The target is the large ribosomal subunit protein uL23 from Methanosarcinales.

Target sequence: MMSVEYPFITEKAMLHMEDSKLQVIVDSRANKQQIKRDVEELYGFKVTSVRTMTTMKGQKKAIITFEKSEAAHEIATRLGLA

Starting minibinder sequence: PSEAQERRKLRIFKRELPGNVRAKLRSYGVPERVVERYARRARRVAREARNMREYERALKRLNRASNRYLRRWGREHGLDTSYLAPD

Structure prediction before any mutation:
């Protein structure tokens, strides 16, 4: 099952996209390796780091760092977020 | 990437697009009537695109229109719109 549910959109998340990072809401059961694999497959850019945390609403959020600095902005554009 | 993988990708992109467009416009403080106008167009893109190429072409047109609005809105309200994709 695909672990990525939807992009996480707040003012803070938009700032992270400018730093080559993308925030996504993921399945609570997903581990970092699964998230990395699914993000790479879905968006087509190599991932160097995945951090996970719980949002105030109890959802699992991942902060994704890409190898290429332009990746997060390119992905955001293709998603209708930029 | 198999044809099945591409169809799955398309479904995910289509599912998320209207909400993403709403979130983008709301982040700049745009009035809800305008948010919903562009969300309606996003729903049309999601409904009509048959593959990723058609999706991306239609999305490019939608982004161009909404970003033109957002740049004008930002100028009028003193907001930084430099993150928006270029025309």
């Amino acid at each position: 099952m695909m672990s990525v549910e939807y992009p996480f959109i707040t003012e803070k998340a938009m700032l992270h996209m400018e730093d080559s990072k993308l925030q996504v809401i993921v399945d609570s059961r997903a581990n970092k390796q699964q998230i990395k694999r699914d993000v790479e497959e879905l968006y087509g850019f190599k991932v160097t780091s995945v951090r996970t945390m719980t949002t105030m609403k109890g959802q699992k959020k991942a902060i994704i760092t890409f190898e290429k600095s332009e990746a997060a902005h390119e992905i955001a554009t293709r998603l209708g977020l930029a | 990437p198999s044809e099945a993988q591409e169809r799955r990708k398309l479904r995910i992109f289509k599912r998320e697009l209207p909400g993403n467009v709403r979130a983008k416009l709301r982040s700049y403080g745009v009035p809800e009537r305008v948010v919903e106008r562009y969300a309606r167009r996003a729903r049309r893109v999601a409904r009509e695109a048959r593959n990723m190429r058609e999706y991306e072409r239609a999305l490019k047109r939608l982004n161009r229109a909404s970003n033109r609005y957002l740049r004008r809105w930002g100028r009028e309200h003193g907001l930084d719109t430099s993150y928006l994709a270029p025309d």

All structures and binding outcomes here are computed predictions, and none has been tested by experiment.

The first step combines the binder edits F13L, L84K and A85S, and predicted binding is greatly reduced. In the starting design, F13 on helix 1 rests against the target's Y43, R78 and L79. In the binder's C-terminal loop, L84 grazes target H73 and A82, and A85 meets target T77. The variant cannot be placed reliably on the target, so no single edit can be blamed. The starting design remains the reference, the best design so far.

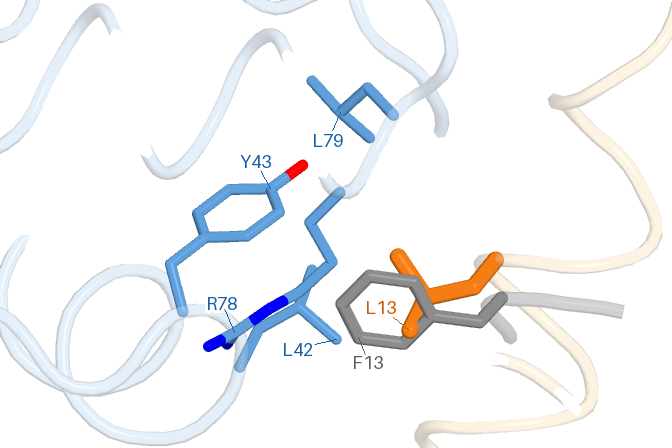
F13L beside target L42, Y43, R78 and L79, with the old side chain in gray, the new one in orange and target residues in blue. Throughout, dashed lines are the polar contacts of just the one model drawn; a bond that most other predictions lack is treated as absent in the text.

With E16D, N63L and Y83F, predicted affinity increases. On helix 1, the shorter D16 largely withdraws from target Y6. On helix 3, L63 trades a hydrogen bond to the backbone of target T77 for packing against T77 and G80. In the loop, F83 keeps the tyrosine's contacts with target M14, M17, E18, H73 and A82, and adds A76. Better nonpolar packing may explain the gain, though this step does not separate the edits. All three pass into the new reference.

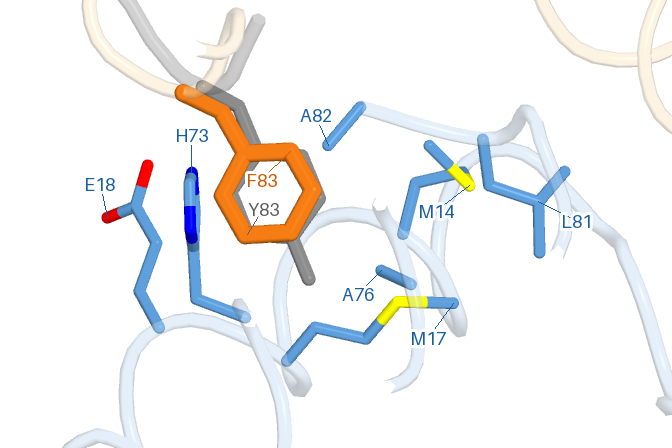
Y83F among target M14, M17, E18, H73, A76 and A82.

The next step, R15E with N20F and E56K, makes the design far less likely to bind, by the model. In the reference, R15 and N20 on helix 1 form hydrogen bonds to the target backbone at E5 and L79, respectively, and E56 on helix 3 forms a salt bridge with target R78. The new side chains are ill suited to these polar roles, but the variant has no dependable modeled complex to show which matters most.

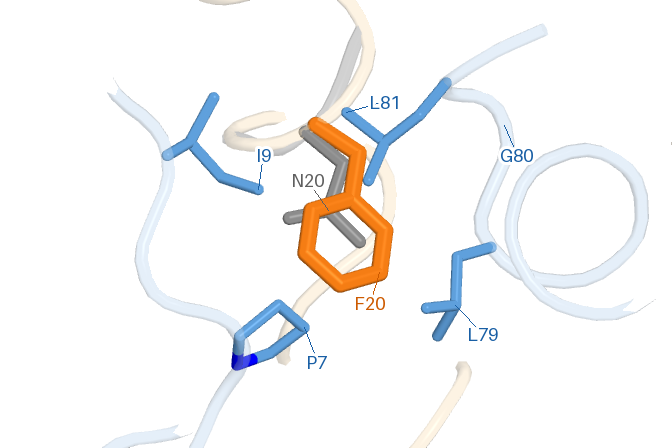
N20F near target P7, I9, L79 and L81, with the variant laid onto the reference pose.

Together, L17M, A46V and F83A give a much poorer predicted binder. M17 on helix 1 leans on target L79, while position 46 on helix 2 makes no lasting target contact before or after. A83 touches target L15 but gives up the ring's whole set of contacts, along with a backbone hydrogen bond to target H73. Losing the ring is the likeliest cause, although it is not tested alone.

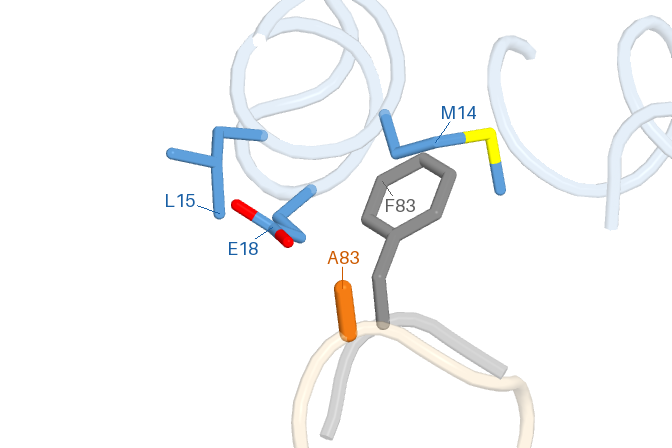
F83A near target M14, L15 and E18, with the reference binder laid onto the new pose.

Predicted affinity decreases sharply with F13E, M52W and Y55D. E13 gains a salt bridge to target R78 but lets go of target Y43 and L79. On helix 3, D55 loses the tyrosine's hydrogen bond to the R78 backbone, and W52 finds no stable partner. The binder also shifts on the target. A new charge pair apparently cannot repay the combined losses.

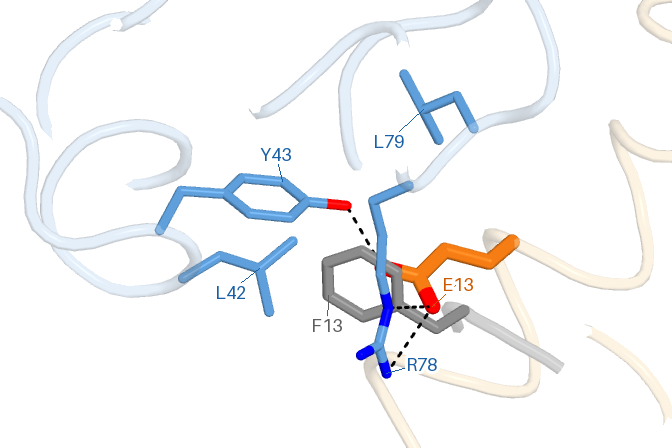
F13E beside target L42, Y43, R78 and L79.

The single edit N20G is expected to hurt binding severely. The asparagine hydrogen-bonds to the backbone of target L79 and lies against target L81, whereas glycine only skims that surface. New contacts from binder R15 and D16 to target Y6 do not compensate. Glycine probably costs twice, by removing an anchoring side chain and by loosening helix 1.

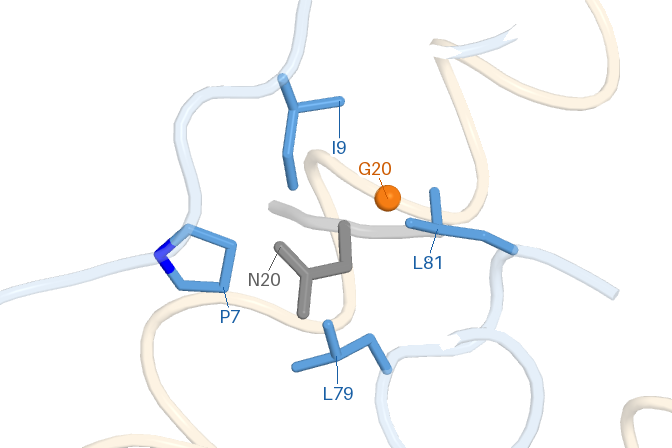
N20G facing target P7, I9, L79 and L81.

One position along helix 1, V21H leaves predicted binding essentially unchanged. Valine hardly reaches target G80, while histidine forms a hydrogen bond to its backbone. Binder L59, however, loses contact with G80, and binder F83 with target M14, so gains and losses may cancel. The reference keeps valine.

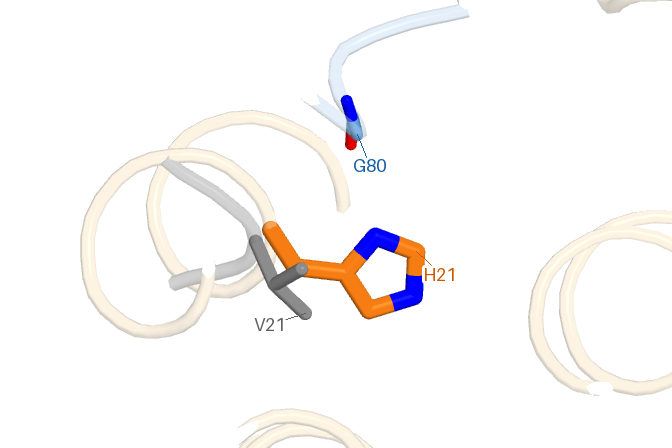
V21H next to target G80.

The step combining F13H, D16F and E56Q reduces predicted binding. H13 still meets target Y43 and R78 but no longer L79, and neutral Q56 cannot keep the salt bridge to R78. F16 settles against target Y6 and P7, while binder R15 loses its hydrogen bond to target E5. Any of these changes could contribute.

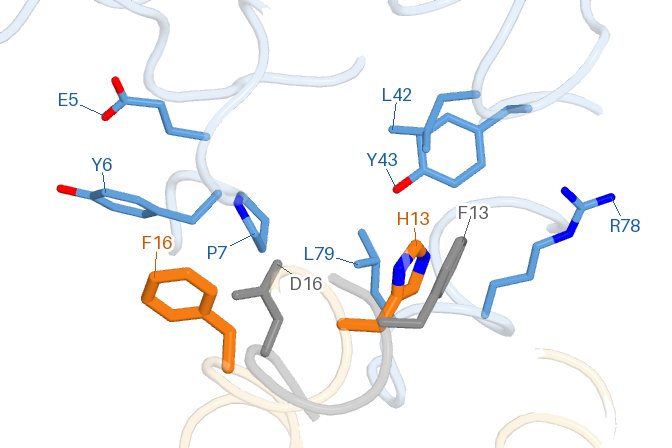
F13H and D16F with target E5, Y6, P7, Y43, R78 and L79.

With L84E, the design is a far poorer predicted binder. This loop leucine only brushes target H73 and A82, and the glutamate makes no persistent contact, so the local change explains little. Contacts also rearrange farther away, where binder R8 leaves target M2 and binder R15 loses its bond to target E5. A charge here may disturb how the whole binder sits.

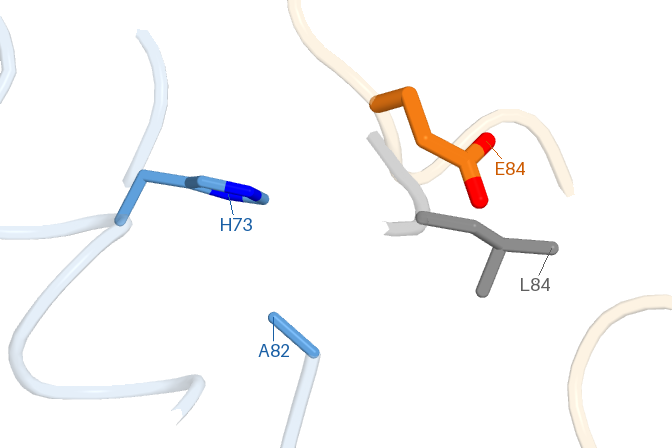
L84E near target H73 and A82.

Predicted affinity decreases with L17S on helix 1. Serine actually contacts target L79 more clearly than leucine does, but binder R8 parts from target M2, and binder K24 from target A82. Leucine favors helices, and its role may be to support the binder's own structure.

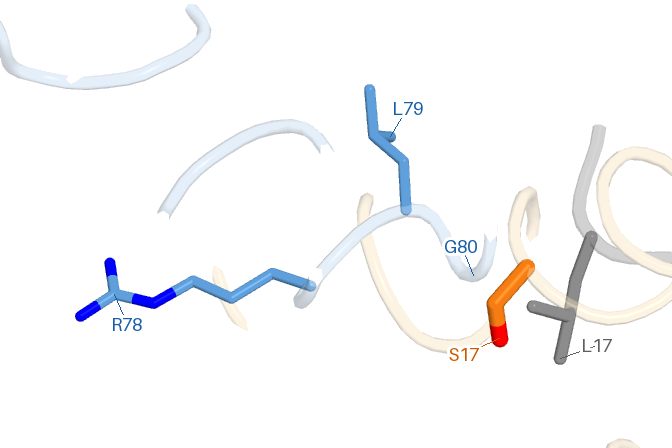
L17S beside target R78, L79 and G80.

F83Y restores the starting residue in the loop, and predicted binding is about the same. Both rings sit against target M17, E18, H73, A76 and A82, and the backbone hydrogen bond to H73 persists, although the tyrosine here misses target M14. The hydroxyl seems to matter little, which suggests that the earlier gain comes from E16D, N63L or both. F83 stays in the reference.

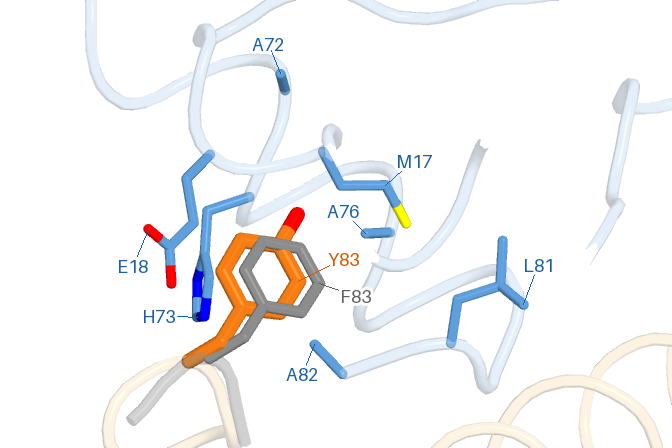
F83Y among target M17, E18, H73, A76 and A82.

The edit F13W makes the design less likely to bind, by the model. Tryptophan retains contact with target Y43 and R78 but, like histidine and glutamate, misses target L79. Binder L59 also slips off target G80. The site appears to favor the particular shape of phenylalanine over a larger aromatic surface.

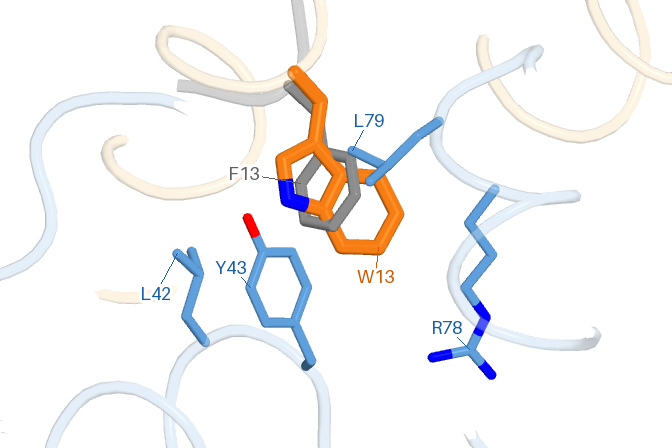
F13W beside target L42, Y43, R78 and L79.

With A85N in the loop, predicted binding is improved. The reference alanine holds target A82 through a hydrogen bond between the two backbones. Asparagine keeps this bond, rests against A82, and adds hydrogen bonds to target H73, T77 and the A82 backbone. Its amide can both donate and accept, which probably suits this polar patch. Elsewhere, binder K9 gains a bond to the backbone of target E41, while binder K24 releases A82. This design becomes the reference.

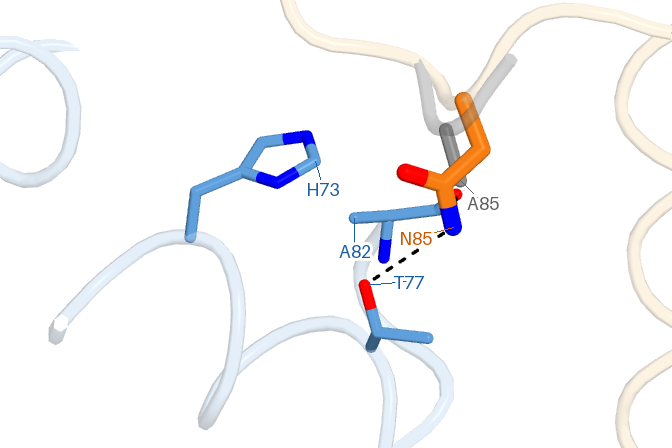
A85N with target H73, T77 and A82.

On this new reference, R15H is expected to hurt binding. Arginine extends from helix 1 to hydrogen-bond with the backbone of target E5, whereas histidine makes no consistent target contact. No other contacts change, so the shorter reach is a plausible cause.

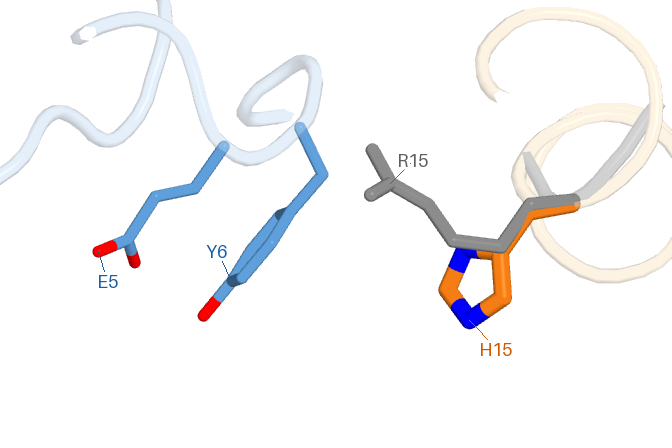
R15H near target E5 and Y6.

The helix 1 edits Q5A, I12V and L17D greatly decrease predicted affinity. In the reference, Q5 hydrogen-bonds to target E41, I12 lies against target L42, and L17 sits at the fringe of target L79 and G80. The edits remove an amide, shorten a nonpolar side chain and put a charge in place of leucine. No trustworthy binding arrangement emerges, leaving their separate effects unknown.

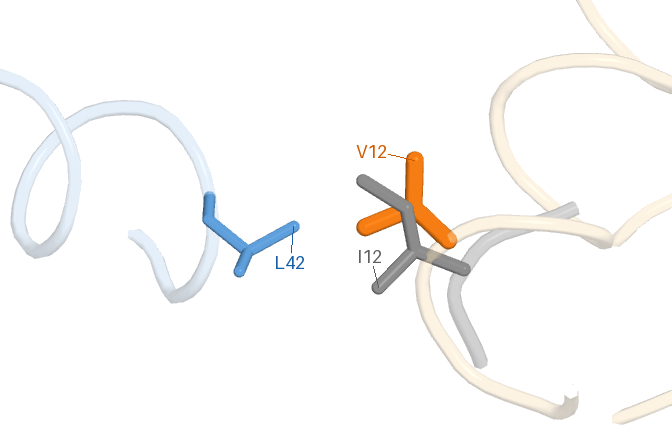
I12V beside target L42, with the variant laid onto the reference pose.

D16F, now made alone, yields a poorer predicted binder. The aspartate touches target P7, and the ring spreads across target E5, Y6 and P7. Yet binder K9 loses its hold on target E41, and binder R15 loses its bond to the E5 backbone, as it does in the earlier step containing D16F. The added bulk may displace interactions worth more than the new packing.

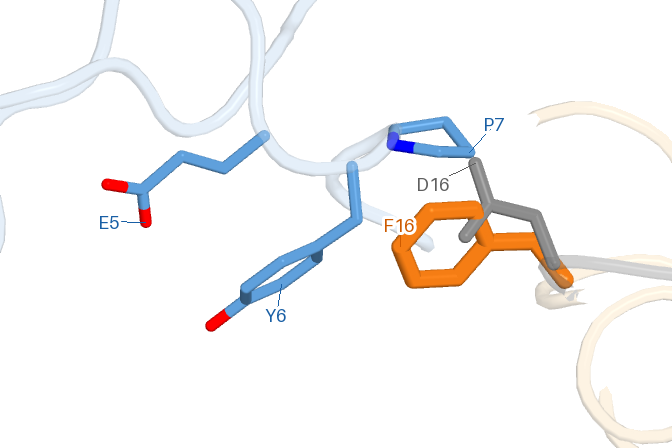
D16F against target E5, Y6 and P7.

The best design overall carries E16D, N63L, Y83F and A85N. It is a far better predicted binder than the starting design, and its interface is modeled with confidence.

Final sequence: PSEAQERRKLRIFKRDLPGNVRAKLRSYGVPERVVERYARRARRVAREARNMREYERALKRLLRASNRYLRRWGREHGLDTSFLNPD

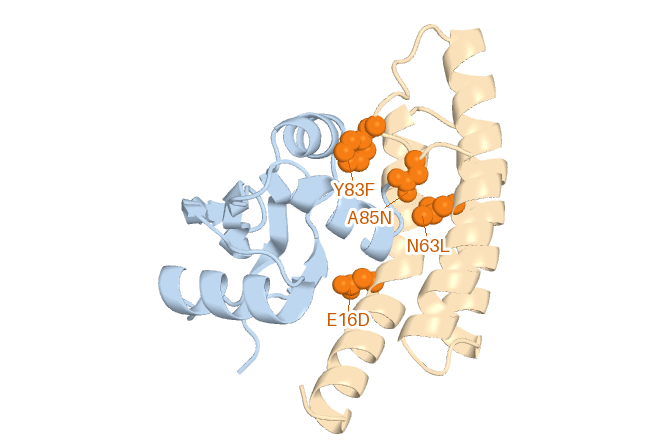
The whole final complex, with the target in pale blue, the binder in pale orange and the side chains that differ from the start as orange spheres.

The predictions favor a binder that holds this target with two aromatic anchors and well-placed hydrogen bonds, many of them to the target backbone. Binder position 13 does best with phenylalanine, which spans target Y43, R78 and L79. Position 83 accepts phenylalanine or tyrosine against target M17, E18, H73, A76 and A82. Single edits support asparagine at binder position 20 for the backbone of target L79, arginine at 15 for the backbone of target E5, and asparagine at 85 for target H73, T77 and A82. Binder D16 and L63 are favored only as part of a combined step, and the evidence for keeping binder Y55 and E56 near target R78 is likewise indirect.

The predictions disfavor tryptophan at binder position 13, histidine at 15, phenylalanine at 16 and glycine at 20, and probably the loss of the ring at 83. They also favor keeping the leucines at 17 and 84 over serine and glutamate, respectively, even though both leucines only lightly touch the target in the designs where they are edited.